Biochemist: The target is ribosomal RNA small subunit methyltransferase D from Chromatiales: MPSTPKGRSPARGEQVRIIGGEWRSRRLRFPPARDLRPTPDRVRETLFNWLGQDLAGWRVLDLFAGSGVLGIEALSRGAAWVGFVERSARVARSLEENLARLDAPAERFTIWAMNARHWWSSPPQRFEGPIDLVFLDPPFRQPELLQEALDALAEAPWLAEDARVFVEGGAPESLRLPERFVVSRETRAGESRSLLLDRAG

The starting nanobody, numbered sequentially along its chain, is: QWQLVESGGGLVQAGGSLRLSCTASGFTFNTRAFGWYRQTAGNEREWVAFIGIRGRTIYADSVKGRFTISRDNAKNTVYLQMNSLKPEDTAVYYCAAWVTGIRGKVHWGQGTPVTVSS

This is the structural model for those sequences.
Amino acid sequence: MPSTPKGRSPARGEQVRIIGGEWRSRRLRFPPARDLRPTPDRVRETLFNWLGQDLAGWRVLDLFAGSGVLGIEALSRGAAWVGFVERSARVARSLEENLARLDAPAERFTIWAMNARHWWSSPPQRFEGPIDLVFLDPPFRQPELLQEALDALAEAPWLAEDARVFVEGGAPESLRLPERFVVSRETRAGESRSLLLDRAG
Amino acid sequence: QWQLVESGGGLVQAGGSLRLSCTASGFTFNTRAFGWYRQTAGNEREWVAFIGIRGRTIYADSVKGRFTISRDNAKNTVYLQMNSLKPEDTAVYYCAAWVTGIRGKVHWGQGTPVTVSS
């Protein structure tokens, strides 16, 4: 049996670190909450290796923001703007506090405390498209919600024609990809399946 | 060289209708998505309606059922049919186009004012 490391560091569930970009190594804090789990470091490293080091000019939608780690990582790597959608007002306030600690310029993000299904059906009036990258990390074990989101994105006029969509950790084998999307990258970690989708030509 | 030119704005009584036009020149029309936005004095610009390359539409809640966006690829024109107008629809209306291959880039028209009198 391997020995337990001496002087245990704080558990992963209390903080998560930014991996790259302007805020590399800075830490995000999030409240204890049911189903609030930040994307694992390894998955984030893989995703941003696929996307590249510099997202300058990109408009990003973190449609199920949670802790906001994916959207914040995109901001750290130069994204022009990130929209965060999070249904829990308490979690959304924590996300706002993290962005404040990072001194994130207010014009580079928007936080909406609202249901994601409502968002894509009727985007808020202050939303300015197009969106180049969408993160889909819906609540645990809701494959129907993931399917609805993908179907809506396939037909959304505000999604750029060359946009990319990242499905984090919850892509079931039965997921039906709309014809307008193709899998360009896939990774697995245990039972978790993540996909990077591109628009079909 | 690329231009978006709005027309059709004006003064109308509440309950009336207007049809806005946005004529595009200097680029390939049928490879672009378009939107209509509006801006009231002292406020940020807000989206009103979007239309995709394949013609799918989406509307802001405040105008759903009253406004219709459409496109005529043969005329390089996008329309906004505005029915049952209300005083709160008073704004400068802007046409916008998304440029393929340039992330986050939006081309704007000059705007056309609409005033809805009570």

Where does it sit?

Structural biologist: Mostly on target loops, around Trp58, Pro123 to Asp132, and Pro157 to Asp162. Its framework, CDR2 and CDR3 all take part. Every structure and outcome here is computed, with none measured experimentally.

Biochemist: What happens with binder mutations arginine 103 to methionine and lysine 105 to aspartate?

Structural biologist: They are predicted to diminish binding. In CDR3, Arg103 forms a salt bridge with target Asp162, while Lys105 grazes target Pro130. The design has no reliable pose, so the cause is unclear.

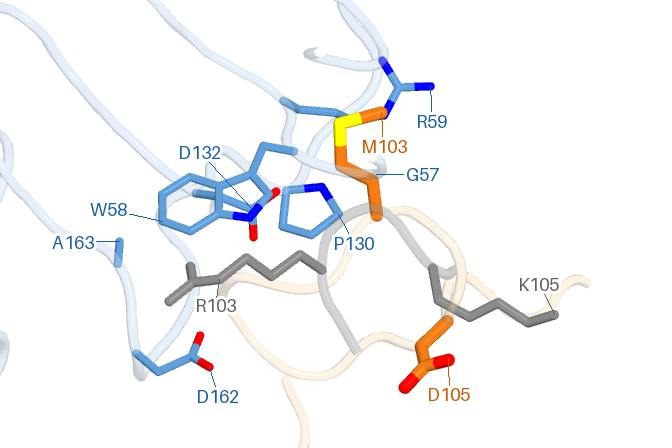
Arginine 103 to methionine and lysine 105 to aspartate, overlaid on the earlier pose, with old side chains gray, new ones orange, and target residues including Pro130 and Asp162 blue. In every panel, a dashed line is a polar contact in that particular model; the text counts only contacts that most of the models share.

Biochemist: And arginine 56 to lysine with lysine 105 to phenylalanine?

Structural biologist: Predicted binding diminishes, so the start remains the running best. In CDR2, Arg56 hydrogen-bonds to the backbone of target Glu155, but the new design cannot be placed confidently. Both designs so far replace Lys105, which may matter, though neither isolates it.

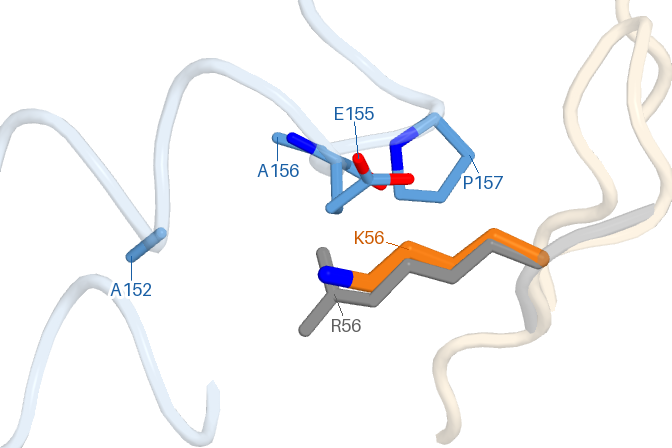
Arginine 56 to lysine, overlaid on the earlier pose near target Glu155.

Biochemist: Arginine 56 to asparagine with arginine 103 to proline?

Structural biologist: This pair is predicted to boost binding greatly and becomes the running best. Asn56 keeps the bond to target Glu155. Pro103 gives up the salt bridge and rests against target Gly57 and Trp58, while the binder's Gly101 backbone bonds to target Asp162. Proline may stiffen CDR3 in a suitable shape, but either mutation could be responsible.

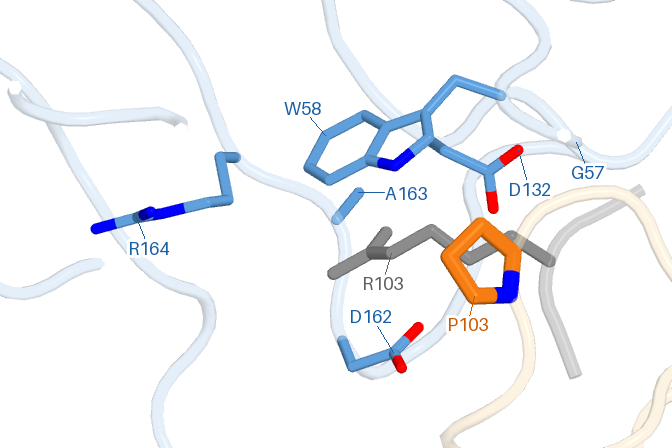
Arginine 103 to proline beside target Gly57, Trp58 and Asp162.

Biochemist: What about threonine 100 to arginine and valine 106 to tyrosine?

Structural biologist: They boost predicted binding, and both carry forward. Thr100 only brushes target Asp162, and Arg100 finds no steady partner. Tyr106 covers target Gly129 as well as Pro130, and binder Trp98 gains contact with target Ala160 to Asp162. Other contacts disappear, leaving no clear single cause.

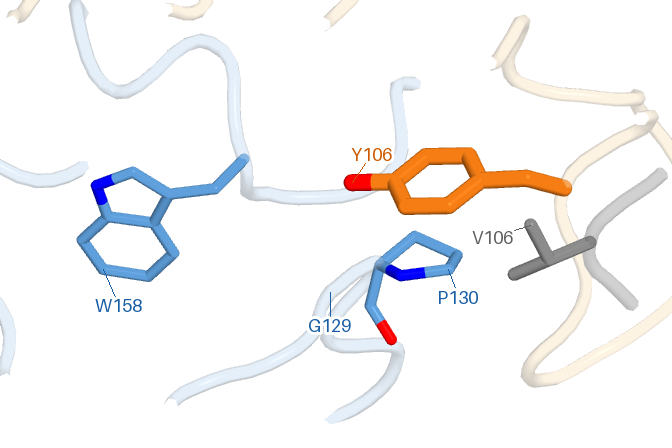
Valine 106 to tyrosine beside target Gly129 and Pro130.

Biochemist: Isoleucine 53 to serine, with tyrosine 106 to valine?

Structural biologist: The design is predicted to boost binding and takes over as running best. Both smaller residues loosen their contacts, Ser53 with target Glu161 and Val106 with target Gly129 and Pro130. However, binder Phe50, Ile58 and Trp98 gain packing against target Phe127, Trp158 and Gly129, respectively. Less bulk may let these hydrophobic residues settle.

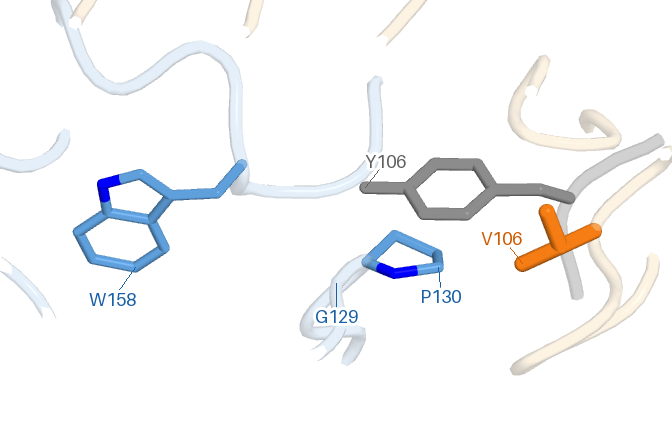
Tyrosine 106 to valine beside target Gly129 and Pro130.

Biochemist: How do isoleucine 58 to tryptophan and tryptophan 98 to methionine fare?

Structural biologist: They sharply diminish predicted binding. Binder Ile58 lies against target Pro123, Pro157 and Trp158, while Trp98 covers target Gly129 and Pro130 and bonds to the Pro157 backbone. No dependable pose emerges, perhaps because both patches are reshaped together.

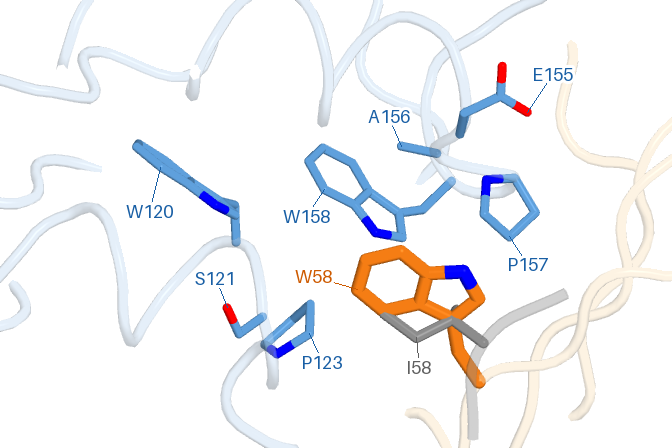
Isoleucine 58 to tryptophan near target Pro123, Pro157 and Trp158.

Biochemist: Arginine 54 to leucine and asparagine 56 to aspartate?

Structural biologist: Binding is predicted to diminish greatly. Leu54 still touches target Arg180, without arginine's like charge. Asp56 forms a salt bridge with that arginine, but loses the backbone bond to target Glu155 and brings negative charge near it. Aspartate lacks asparagine's hydrogen-bond donor, which may contribute.

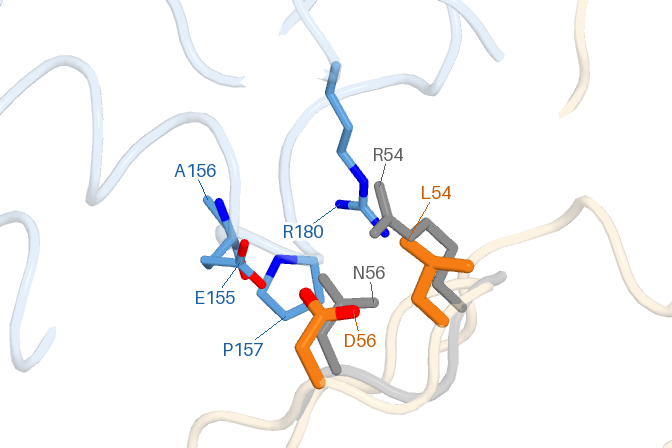
Arginine 54 to leucine and asparagine 56 to aspartate near target Glu155 and Arg180.

Biochemist: What of threonine 57 to tryptophan with tryptophan 98 to glutamine?

Structural biologist: That is predicted to diminish binding substantially. Binder position 57 hardly reaches target Pro157 either way. Gln98 bonds to target Asp132 and still meets Pro130, but lacks tryptophan's contacts with Gly129 and Pro157. A new polar bond may be a poor substitute for the broad ring.

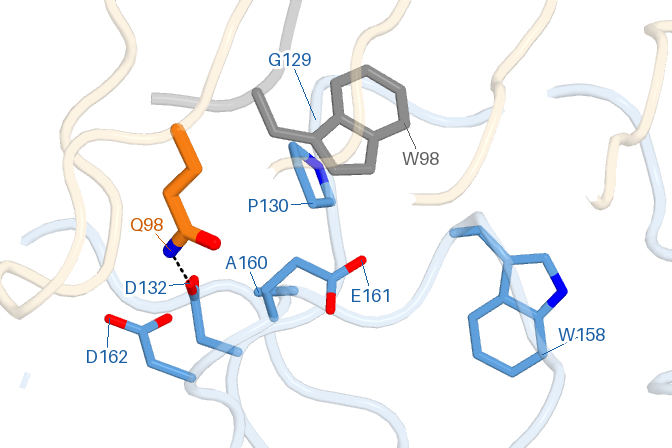
Tryptophan 98 to glutamine near target Pro130, Asp132 and Ala160.

Biochemist: Glycine 52 to alanine and glycine 101 to glutamate?

Structural biologist: Modelled binding diminishes steeply. Ala52 makes fuller contact with target Pro157, but Glu101 loses glycine's backbone bond to target Asp162. An acid may be unwelcome beside that aspartate, or either position may need glycine's small size and flexibility.

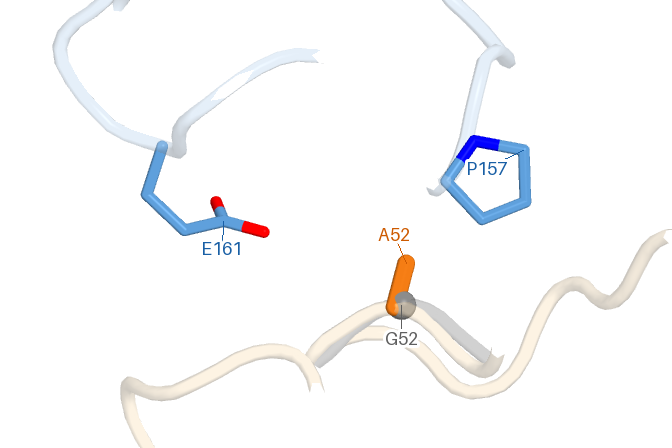
Glycine 52 to alanine beside target Pro157 and Glu161.

Biochemist: And phenylalanine 50 to serine with arginine 54 to tyrosine?

Structural biologist: They are predicted to diminish binding heavily, and the pose is uncertain. Phe50 normally nestles against target Phe127, Pro157 and Trp158, and Arg54 against target Arg180. Serine probably cannot fill that hydrophobic patch, although the tyrosine could also hurt.

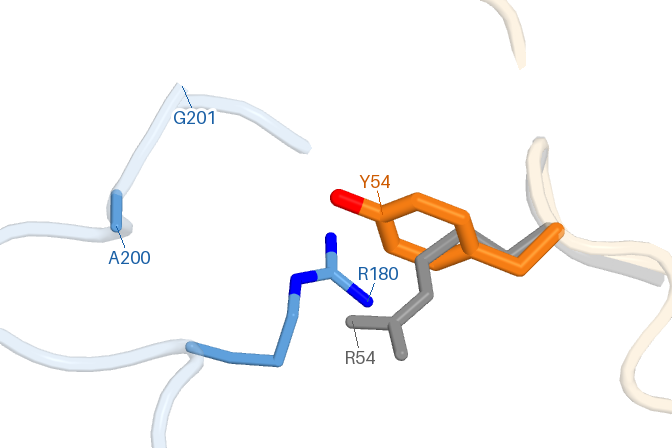
Arginine 54 to tyrosine, overlaid on the earlier pose near target Arg180.

Biochemist: Serine 53 to histidine and tryptophan 98 to methionine?

Structural biologist: These greatly diminish predicted binding. His53, like serine, only skims the target. Met98 retains target Pro130 and makes a backbone bond to Glu161, but loses Gly129 and the Pro157 bond. Three designs replacing Trp98 now fare badly, suggesting its ring matters, though each carries another mutation.

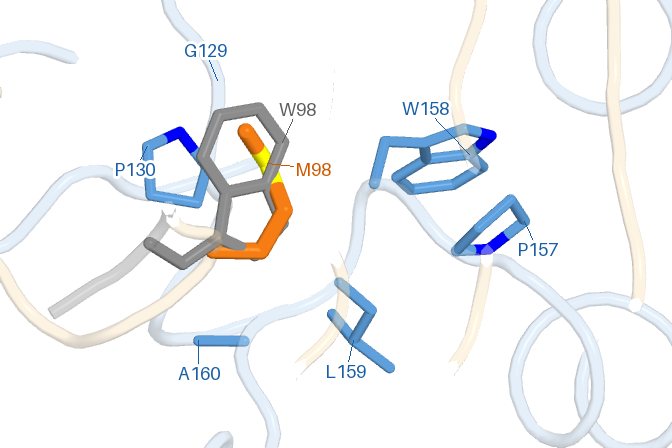
Tryptophan 98 to methionine near target Gly129, Pro130 and Pro157.

Biochemist: How about serine 53 to lysine and asparagine 56 to valine?

Structural biologist: The pair is predicted to diminish binding. Lys53 gains a salt bridge with target Glu161 but approaches the positive target Arg180. Val56 touches target Glu155 without hydrogen-bonding to it. Repulsion and the missing bond may outweigh the bridge.

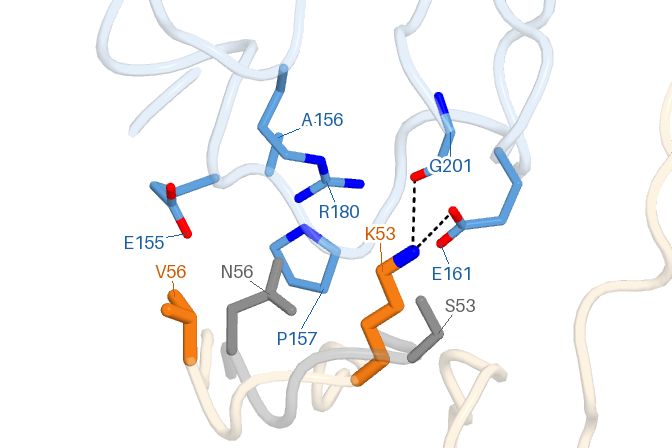
Serine 53 to lysine and asparagine 56 to valine near target Glu155, Glu161 and Arg180.

Biochemist: Alanine 33 to tyrosine with asparagine 56 to leucine?

Structural biologist: Expected binding diminishes sharply. Ala33, in CDR1, sits just within reach of target Pro157 and Glu161, so tyrosine might crowd them. Leucine's side chain cannot supply the bond to target Glu155. Without a trustworthy pose, both explanations are tentative.

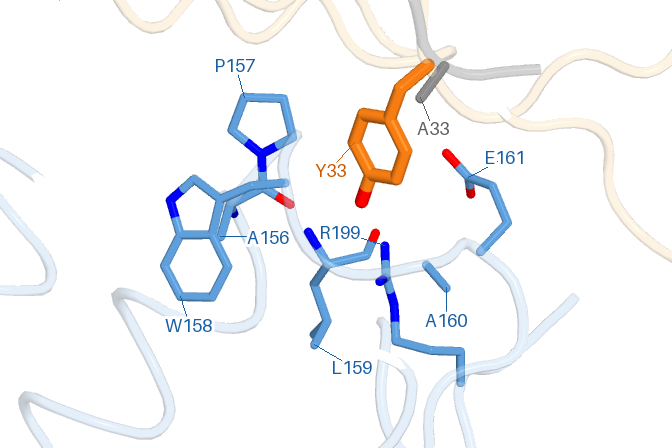
Alanine 33 to tyrosine, overlaid on the earlier pose near target Pro157 and Glu161.

Biochemist: Isoleucine 51 to phenylalanine and glycine 104 to serine?

Structural biologist: They are predicted to boost binding, giving a new running best. Ile51 grazes target Pro157, whereas Phe51 has no stable contact. Ser104 keeps glycine's backbone bond to target Asp132, adds a side-chain bond to it, and trades a bond with target Gly57 for one with Arg59. Framework Tyr37 and Arg45 also engage target Glu128. These polar gains may outweigh some lost CDR2 packing.

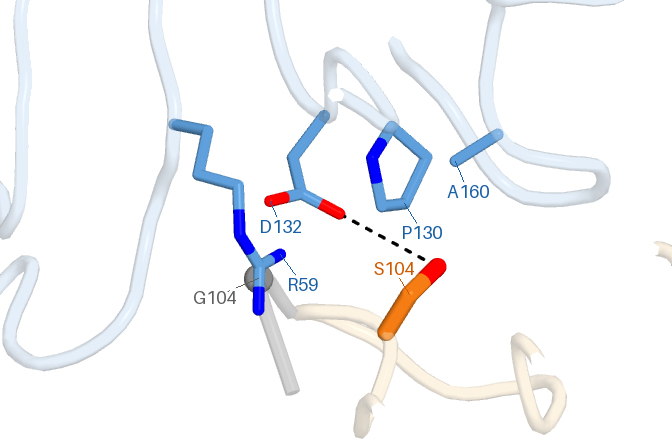
Glycine 104 to serine near target Arg59 and Asp132, with the old binder overlaid on the new pose.

Biochemist: And arginine 100 to glutamate with serine 104 to histidine?

Structural biologist: That design is predicted to diminish binding greatly. In the running best, Arg100 now forms salt bridges with target Glu161 and Asp162, which Glu100 loses. His104 drops serine's hydrogen bonds, and Tyr37 and Arg45 release target Glu128. Both negative charge and added bulk plausibly suit this acidic patch poorly.

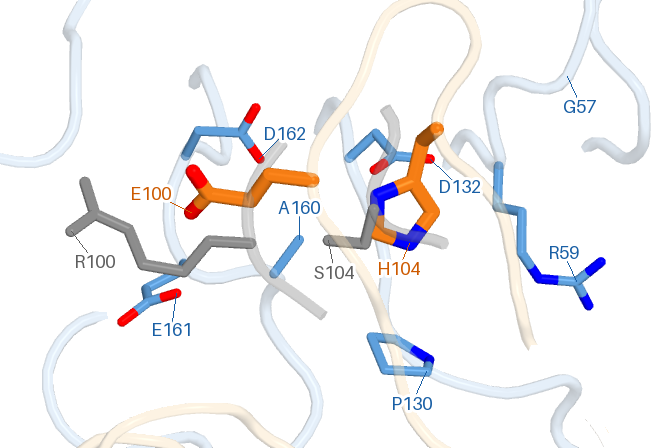
Arginine 100 to glutamate and serine 104 to histidine near target Asp132, Glu161 and Asp162.

Biochemist: Which design ranks highest overall?

Structural biologist: The one carrying Phe51, Ser53, Asn56, Arg100, Pro103 and Ser104. Its interface is confidently modelled, and its predicted binding far exceeds the start's: QWQLVESGGGLVQAGGSLRLSCTASGFTFNTRAFGWYRQTAGNEREWVAFFGSRGNTIYADSVKGRFTISRDNAKNTVYLQMNSLKPEDTAVYYCAAWVRGIPSKVHWGQGTPVTVSS

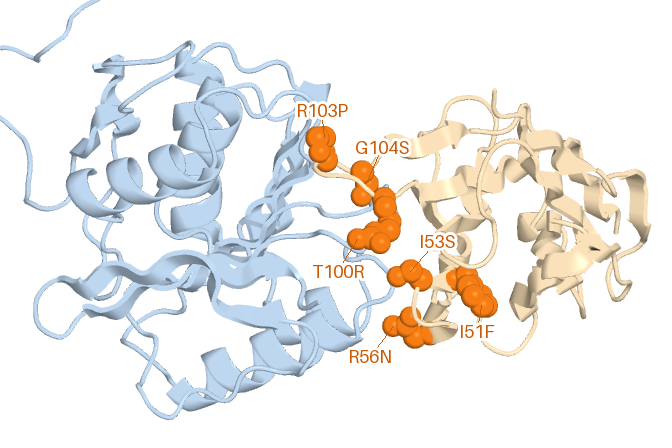
The final complex, with the target pale blue, the binder pale orange, and side chains differing from the start as orange spheres.

Biochemist: So what does this target want from a binder?

Structural biologist: The predictions favor a hydrophobic centre, with aromatic Trp47, Phe50 and Trp98 and aliphatic Ile58 covering target Pro123, Phe127, Pro130, Pro157 and Trp158. Around it, they favor a neutral hydrogen-bond donor at binder position 56 for the backbone of target Glu155, and framework partners for target Gln125 and Glu128. In CDR3, positive Arg100, flexible Gly101 and small, polar Ser104 meet the target's acidic Asp132, Glu161 and Asp162, while Pro103 rests on target Trp58.

Because the mutations come in pairs, rules for single positions remain inferences. Still, the predictions argue against shrinking binder Phe50 or Trp98, replacing Lys105, placing acids at 56, 100 or 101, and putting bulky side chains at 33, 53, 58 or 104.